Biochemist: The target is ATP synthase subunit delta from Candidatus Kinetoplastibacterium, and the sequence may be only one domain of it. The minibinder covers a patch of helices and connecting loops where greasy side chains sit among acidic ones. What do we have to work with?

Target sequence: MVDCSTVAKSYAEALFLVSKDDSSLDLNSWIDFLEEIVSLMSEDCFIQLMMNPGLEIVVKVNLLFEFLSLDINSKKYNFMLLLLEKNRFSLLPLILDSLKEIKNKKDGFSIAKVFTAFPIPDDLANRMLIIIENKFKLKLKMQILIDKSLIGGVVIIVGDKVLDMSMKNRLKKMQEALLTI

Starting binder sequence: SMEEILKSIREAVEENPPGERRILILKYFVLMLELKLRRKGKLSEEQRKALKETKKILKEARKARAKAENN

Backbone model:
């Protein structure tokens, strides 16, 4: 059985191909479009509309495009019809995530996931970004994630590389050093 | 489009009592425009007029349907 992540990646790749050749602006407009729709998925009335079996797909997408104030003579309109025809509307958040990954790779950016127990002030986050970019020789975008299981410090993940500066890891290393005879 | 939505509204006005499908379309049209007003702070003139008219039609349609069910 094909998992949802694989199907979502296939849709994201198709959207990349239908966007204008190498145009970051066209790709950005697709991301903005999907972001707005995904944000609507938190609204009960929207989900009830899109999942209602008693309404025609065209009615659902026309109401959505009235909300968005977007032209129905568009690739975006046809894409939404396709998703609903294939009963894959629920995959939109995964499709958006995959499309953002493709855009970041095209722009030469990698993602730095920063796990921390507490929110990081923007000034500190920017300084951390510069340091990490210099260490790994990459252009990066930070994604800050709160992990309250960390005692303190941060864990930074870039691709398959891990920089673990957490207090939990420092205590573990001290414990290991003390047990070595 | 707005034209397709207005066509559906006109069809609902001509049906008496209106069917469940048409009431459902009117309901979601109202809900989505109210959602847009809440999230964006404004509606276009066409949307504002359509919202007002659709609310009136929906109220009348629900009243007419309730009457038909009691008969």
């Amino acid at each position: 059985m094909v998992d949802c992540s694989t199907v979502a990646k296939s849709y994201a790749e198709a959207l990349f191909l239908v966007s204008k050749d190498d145009s970051s602006l066209d790709l950005n407009s697709w991301i903005d479009f999907l972001e707005e729709i995904v944000s609507l998925m938190s609204e009960d009335c929207f989900i009830q509309l899109m999942m209602n079996p008693g309404l025609e797909i065209v009615v659902k997408v026309n109401l959505l495009f009235e909300f968005l104030s977007l032209d129905i003579n568009s690739k975006k309109y046809n894409f939404m019809l396709l998703l609903l025809e294939k009963n894959r509307f629920s995959l939109l958040p995964l499709i958006l995530d995959s499309l953002k990954e493709i855009k970041n790779k095209k722009d030469g950016f990698s993602i730095a996931k920063v796990f921390t127990a507490f929110p990081i002030p923007d000034d500190l986050a920017n300084r951390m970004l510069i340091i990490i970019e210099n260490k790994f020789k990459l252009k990066l975008k930070m994604q800050i994630l709160i992990d309250k299981s960390l005692i303190g410090g941060v864990v930074i993940i870039v691709g398959d590389k891990v920089l673990d500066m957490s207090m939990k890891n420092r205590l573990k290393k001290m414990q290991e050093a003390l047990l070595t005879i | 489009s707005m034209e397709e939505i207005l066509k559906s509204i006109r069809e609902a006005v001509e049906e008496n009592p209106p069917g469940e499908r048409r009431i459902l379309i009117l309901k979601y049209f109202v809900l989505m425009l109210e959602l847009k007003l809440r999230r964006k702070g404004k509606l276009s003139e066409e949307q504002r007029k359509a919202l007002k008219e659709t609310k009136k039609i929906l109220k009348e349609a629900r009243k007419a349907r309730a009457k038909a069910e009691n008969n």

Structural biologist: Structures and binding outcomes here all come from models; nothing has been measured. In the starting model, helix 2 of the binder does most of the work. Its L24, Y28, F29, L31, M32 and L35 lie against target residues such as L49, L55, L63, C45, F46 and F67. Around them, the binder's R21, R39 and K40 form salt bridges with the target's E56, E43 and E36. K36 hydrogen-bonds to S69 and to the backbone of F67, while Q47 on helix 3 hydrogen-bonds to E66. That design is our first template.

Biochemist: The first trial pairs E4R on helix 1 with R21K on helix 2. How does it fare?

Structural biologist: It is a poorer predicted binder, so the template stays. K21 keeps the salt bridge to the target's E56. Residue 4 has little contact either way, grazing I72 as glutamate and E66 as arginine. The clearest modelled loss is elsewhere: the binder's M2 no longer hydrogen-bonds through its backbone to E66. That may contribute, but the trial can't say which swap is responsible.

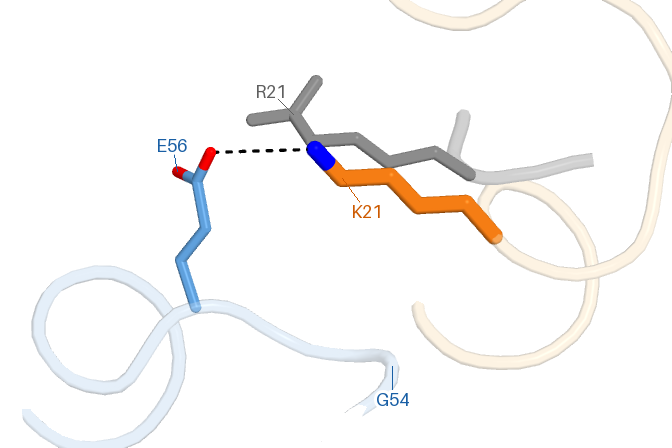
Close-up of R21K near the target's G54 and E56, with the old side chain in gray, the new one in orange and the target's residues in blue. These views use one predicted model apiece and draw its polar contacts as dashes; the text counts only contacts that most of the models share.

Biochemist: Next, against the same template, come L24Y on helix 2 and Q47Y on helix 3.

Structural biologist: Together they are predicted to be strongly damaging, and the model no longer places the binder with confidence. In the template, L24 rests on the target's L55, and Q47 hydrogen-bonds to both the side chain and the backbone of E66. Tyrosine is bulkier than glutamine and has a hydroxyl instead of an amide, so it may not replace those bonds. The two swaps aren't separated, though.

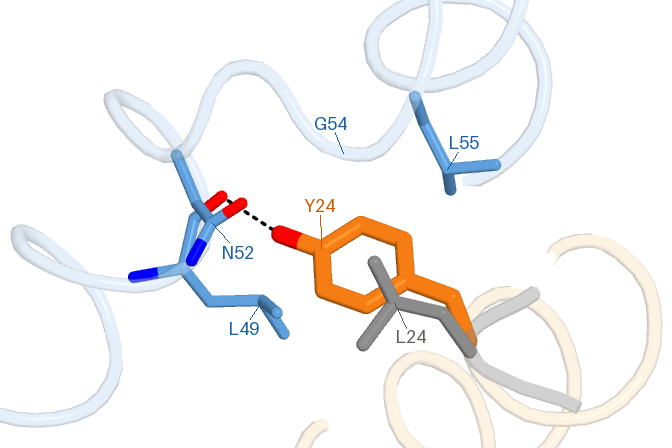
Close-up of L24Y with the target's L49, N52, G54 and L55.

Biochemist: The template is unchanged, then. What about L35F with K36E, neighbours on helix 2?

Structural biologist: This is a large predicted loss, again without a trustworthy pose. L35 normally sits against the target's E43, C45 and F67. K36 touches F67, bonds to its backbone and also hydrogen-bonds to S69. Glutamate reverses the charge at 36, close to the target's acidic E66, which may be unfavourable. L35F could be contributing as well.

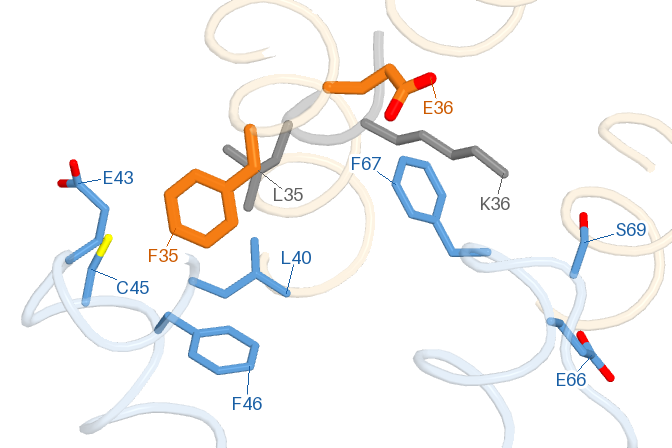
Close-up of L35F and K36E with the target's L40, E43, C45, F46, E66, F67 and S69.

Biochemist: Still on the starting design, the next trial keeps a positive charge at 36 with K36R and adds L31F.

Structural biologist: The pair is a poorer predicted binder, and the template stands. R36 keeps every listed contact of the lysine: the hydrogen bonds to S69 and to the backbone of F67, and the touch on F67 itself. F31 keeps C45 and adds F46. The one listed loss is the backbone hydrogen bond from the binder's M2 to E66. The local contacts therefore don't explain the drop.

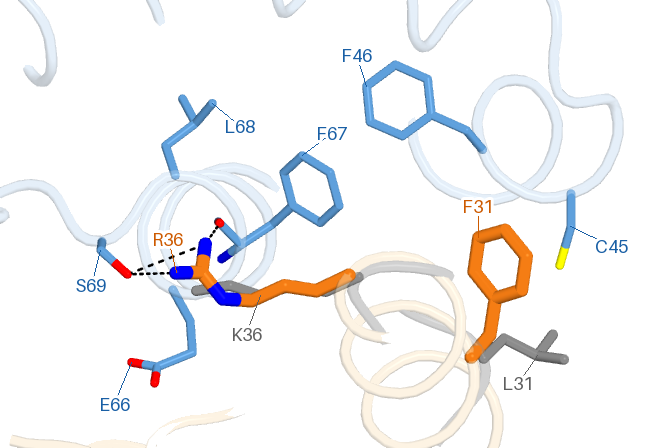
Close-up of K36R and L31F with the target's C45, F46, E66, F67, L68 and S69.

Biochemist: Now F29W and L35P, both on helix 2.

Structural biologist: The combination is predicted to be severely damaging, and the template is kept. In the template, F29 lies against the target's L63, and L35 touches E43, C45 and F67. The variant has no reliable placement, so its new contacts can't be read. Proline tends to break a helix, which is a likely reason here, since position 35 is well inside one. The effect of F29W stays unknown.

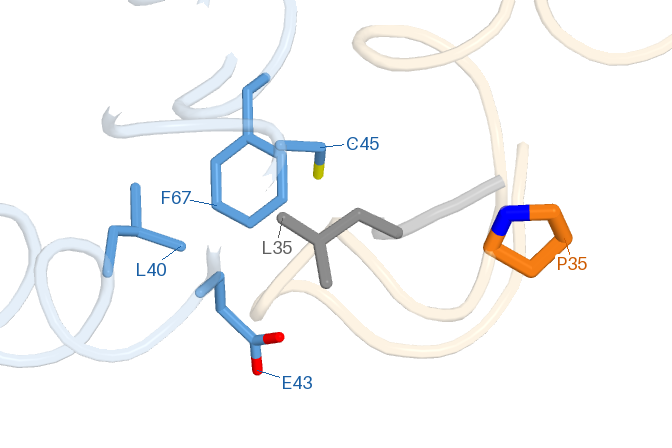
Close-up of L35P, the variant laid onto the earlier design's pose, with the target's L40, E43, C45 and F67.

Biochemist: Two arginines on the same helix become tryptophan next: R21W and R39W.

Structural biologist: That is another large predicted loss, and it isn't carried forward. R21 pairs with the target's E56. R39 pairs with E43, hydrogen-bonds to S39 and rests on L40. Tryptophan is large and uncharged, so it can't form either salt bridge, and that probably hurts beside two acidic residues. How the cost divides between the positions isn't known, and the model finds no dependable pose.

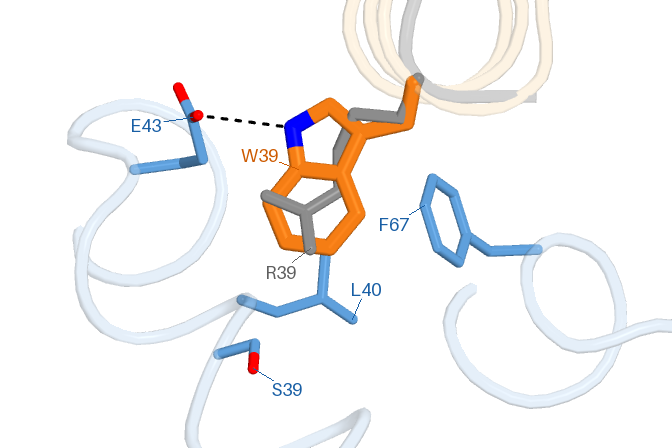
Close-up of R39W with the target's S39, L40, E43 and F67.

Biochemist: The next pair is L33R and L35Y, against the unchanged starting design.

Structural biologist: The result is a much poorer predicted binder, so the template remains. L33 has only a slight contact with the target's E66, whereas L35 is settled against E43, C45 and F67. Tyrosine is larger and more polar than leucine, so it may fit poorly at 35. L33R could matter too, and without a confident pose the contacts can't decide between them.

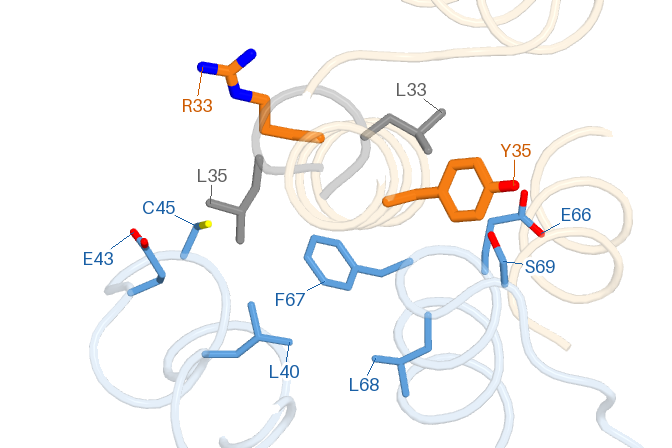
Close-up of L35Y and L33R, the variant laid onto the earlier design's pose, with the target's L40, E43, C45, E66, F67, L68 and S69.

Biochemist: What happens when R21A is combined with L24K?

Structural biologist: It is a poorer predicted binder, though not drastically so, and the template holds. A21 makes no lasting contact, so the salt bridge to the target's E56 disappears. K24 still lies along L55. The backbone hydrogen bond from M2 to E66 also goes. Losing a charge pair is a plausible part of the cost, but L24K came along with it.

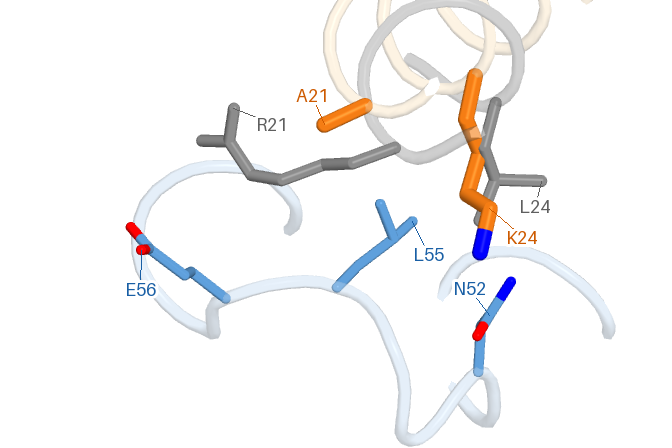
Close-up of L24K and R21A with the target's N52, L55 and E56.

Biochemist: L24Y now returns with a different partner, K36E.

Structural biologist: The pair is predicted to be heavily damaging, and the template doesn't change. L24 gives up its place on the target's L55, and K36 its contacts with F67 and S69, with no confident pose to show what replaces them. As before, a negative charge at 36 near E66 is a reasonable suspect. Both swaps have now appeared in two large losses, always with company, so neither can be blamed alone.

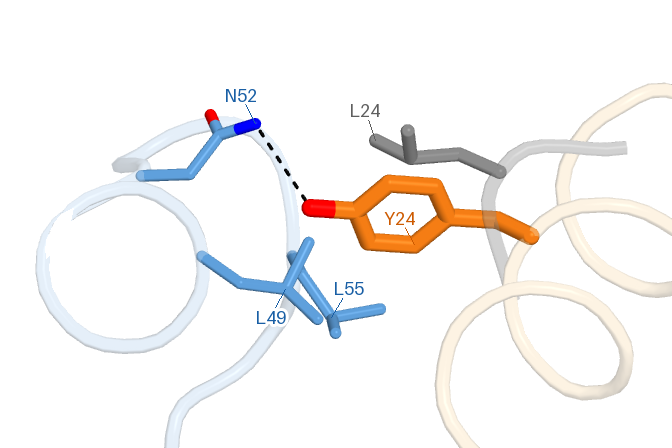
Close-up of L24Y with the target's L49, N52 and L55.

Biochemist: The next trial makes K40Y near the end of helix 2 and T54A on helix 3.

Structural biologist: This is a better predicted binder, and it becomes the new template. K40 had a salt bridge to the target's E36; Y40 hydrogen-bonds to E36 instead and also rests on F67. An aromatic ring against F67 may be worth more than the charge it replaces. Elsewhere, the binder's Y28 gains a hydrogen bond to the backbone of Q48, and R39 now touches S39. Residue 54 has no lasting target contact before or after, but T54A can't be ruled out as a contributor.

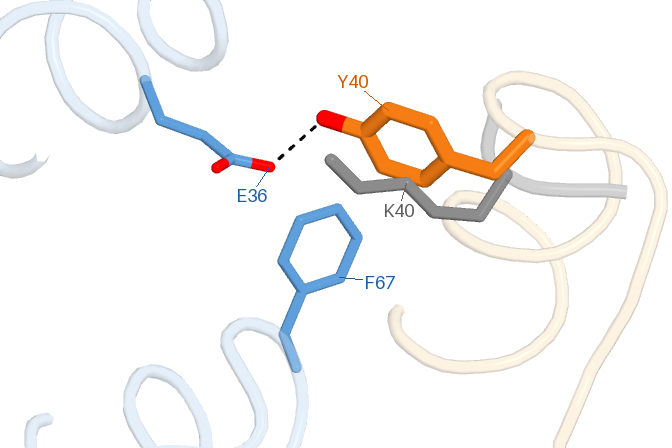
Close-up of K40Y with the target's E36 and F67.

Biochemist: On that new template, Y28S and L35V are tried together.

Structural biologist: Predicted binding is about the same, so the template with Y40 and A54 stays. Y28 had touched the target's Q48, L49 and L55 and hydrogen-bonded to N52 and the Q48 backbone; S28 touches only C45 and L49. V35 keeps E43 and F67 but loses C45. The binder also drops contacts from R21, L24 and I25, while I5 gains N62 and L63 and S8 gains V59. Those gains may offset the losses.

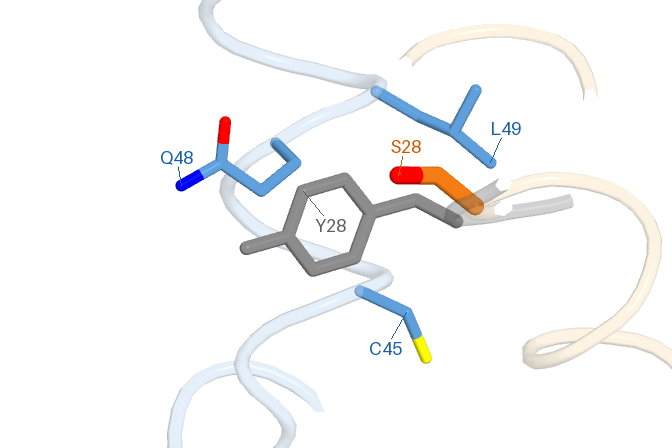
Close-up of Y28S, the old binder laid onto the new pose, with the target's C45, Q48 and L49.

Biochemist: The template is still the one with Y40 and A54. What do L24Y and R62E do to it?

Structural biologist: They are predicted to be tolerated, with no clear change, and they aren't adopted. Y24 loses L24's steady contact with the target's L55, and residue 62 on helix 3 touches nothing lasting either way. R21's salt bridge to E56, I25's contact with V59 and Y28's bond to the Q48 backbone also go. I5 gains N62 and L63, and S8 gains V59, which may compensate. So L24Y isn't ruinous in every setting, although the template differs from the earlier one.

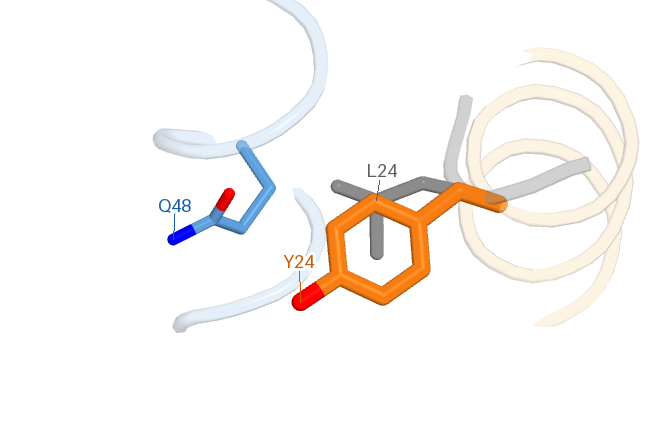
Close-up of L24Y, the old binder laid onto the new pose, with the target's Q48.

Biochemist: Next are V13K on helix 1 and P18D in the loop leading to helix 2.

Structural biologist: The pair is predicted to be advantageous, and both swaps join the template. Neither position has a lasting contact with the target, before or after. The only listed change is a loss: Y28 no longer hydrogen-bonds to the backbone of Q48. The contacts therefore don't explain the gain. An effect on the binder's own fold is possible, but nothing here shows it.

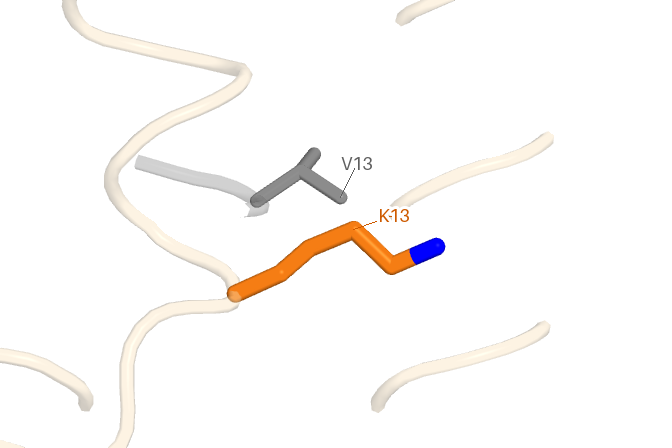
Close-up of V13K, the old binder laid onto the new pose, with no target residue close enough to be drawn.

Biochemist: With K13 and D18 in place, the next trial adds L6Y on helix 1 and I57E on helix 3.

Structural biologist: This is a predicted gain, so Y6 and E57 enter the template too. Again, neither residue has a steady target contact as the old or the new side chain. Nearby, the binder's E4 now rests on I72, while R39 loses a hydrogen bond to the backbone of S39. Those small shifts don't clearly account for the improvement, and the two swaps can't be told apart.

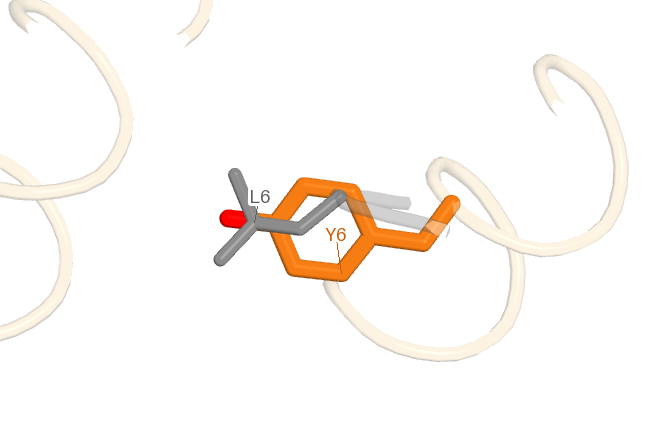
Close-up of L6Y, with no target residue close enough to be drawn.

Biochemist: From that updated template, what do E4G and L35I do?

Structural biologist: Predicted binding holds steady, and the template is retained. G4 gives up the contact with the target's I72 for a faint one with N62. I35 keeps all three of leucine's partners, E43, C45 and F67, as might be expected from a greasy side chain of the same size. R39 gains hydrogen bonds to S42 and the backbone of S39, while L24 loses its touch on G54.

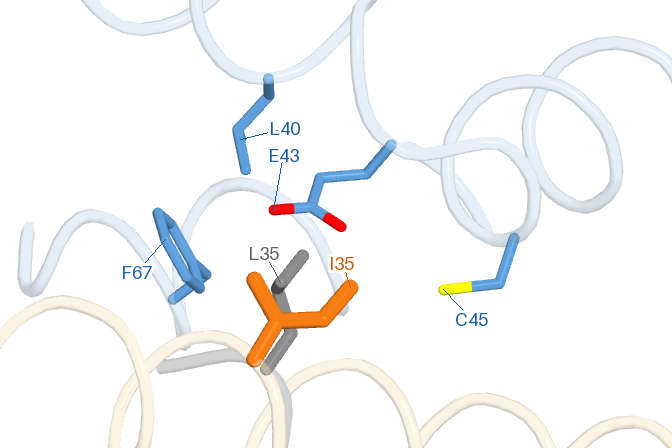
Close-up of L35I with the target's L40, E43, C45 and F67.

Biochemist: The same template then takes M32F on helix 2 and Q47R on helix 3.

Structural biologist: The two make a poorer predicted binder and are dropped. F32 keeps the target's F46, L49 and F67 and adds C45 and L63, so it doesn't lack contact. R47 forms a salt bridge with E66 but loses glutamine's hydrogen bond to the backbone there. The charge may not make up for that bond, though M32F could also be at fault.

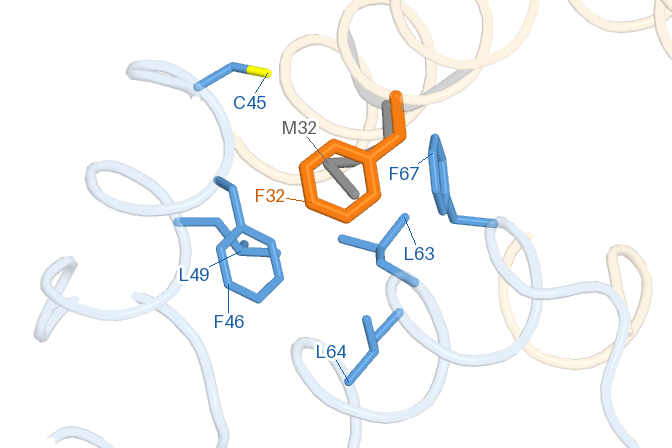
Close-up of M32F with the target's C45, F46, L49, L63, L64 and F67.

Biochemist: Now S8W on helix 1 and I25V on helix 2.

Structural biologist: They are predicted to be badly damaging, and the template is untouched. S8 only grazes the target's V59, while W8 sits firmly against it; V25 keeps I25's contact with the same residue. More contact, then, doesn't bring better predicted binding. Tryptophan's bulk may crowd this spot, but the contacts don't prove it.

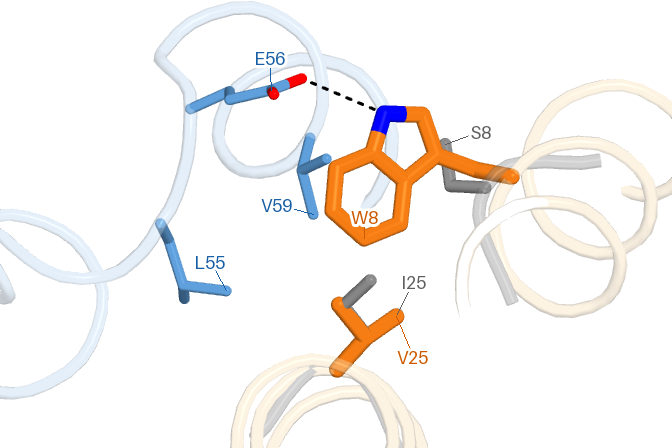
Close-up of S8W and I25V with the target's L55, E56 and V59.

Biochemist: And Y28H together with Y40K, which puts the original lysine back at 40?

Structural biologist: Predicted binding is essentially unchanged, so the template is kept. H28 holds the same neighbours as the tyrosine: the target's Q48, L49 and L55. K40 recovers the salt bridge to E36 but gives up the hydrogen bond and the contact with F67. Both side chains can satisfy E36, which may be why the exchange costs little. It also weakens any claim that K40Y alone produced the earlier gain.

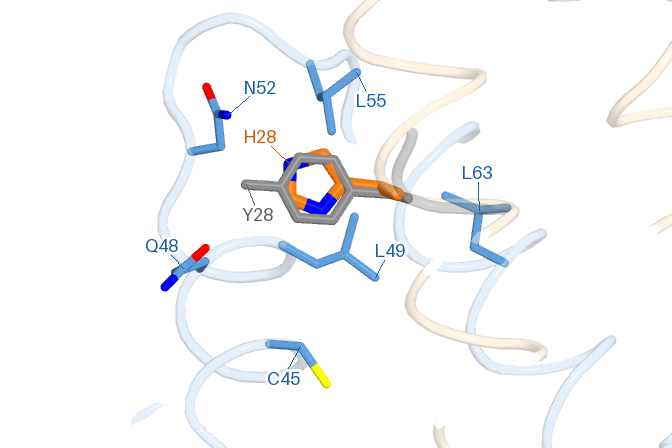
Close-up of Y28H with the target's C45, Q48, L49, N52, L55 and L63.

Biochemist: Which design is left as the overall best?

Structural biologist: The template carrying L6Y, V13K, P18D, K40Y, T54A and I57E. It is a far better predicted binder than the starting design, and its modelled interface is confident. Whether it really binds is unknown.

Final binder sequence: SMEEIYKSIREAKEENPDGERRILILKYFVLMLELKLRRYGKLSEEQRKALKEAKKELKEARKARAKAENN

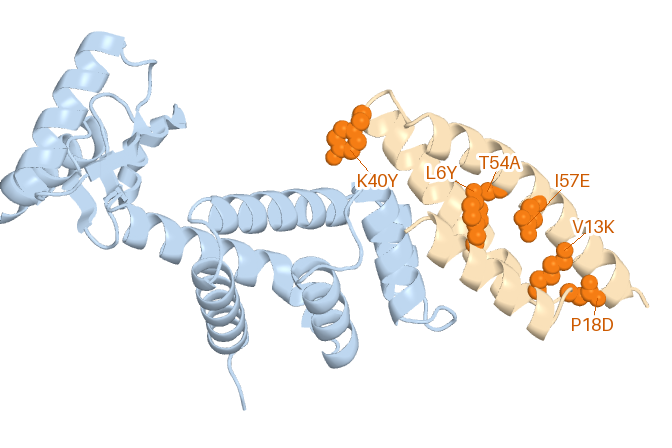
The whole final complex, with the target in pale blue, the binder in pale orange and the side chains that differ from the start as orange spheres.

Biochemist: So what does this target want from a binder?

Structural biologist: The predictions favor a greasy stripe along helix 2 with polar and charged residues around it. At 35, facing the target's C45 and F67, they favor a compact aliphatic side chain. Leucine serves, and isoleucine and valine are tolerated, while every trial with phenylalanine, tyrosine or proline there is a large predicted loss, always alongside another swap.

At 36, a positive charge near F67, S69 and E66 looks sensible. Both trials with glutamate fare very badly, and arginine keeps lysine's contacts, though its pairing with L31F is still poorer. Arginine at 21 and 39 suits the acidic E56 and E43. Every trial that replaces either one is poorer, but none tests it alone, and the link from 21 to E56 can vanish without a predicted cost when other contacts shift.

At 47, glutamine is the safest choice opposite E66, since the trials with tyrosine and arginine both lose ground. Positions 28 and 40 are more forgiving: histidine or serine passes at 28, and either tyrosine or lysine can answer E36 from 40. Leucine at 24 is a sound default against L55, with tyrosine's record mixed.

What to avoid is bulk for its own sake. Tryptophan appears only in large predicted losses, and extra contact from W8 or F32 brings no predicted benefit. Finally, look beyond the interface: two of the predicted gains come from pairs that don't touch the target, V13K with P18D and L6Y with I57E. The contacts can't say why, so those are leads to test one swap at a time.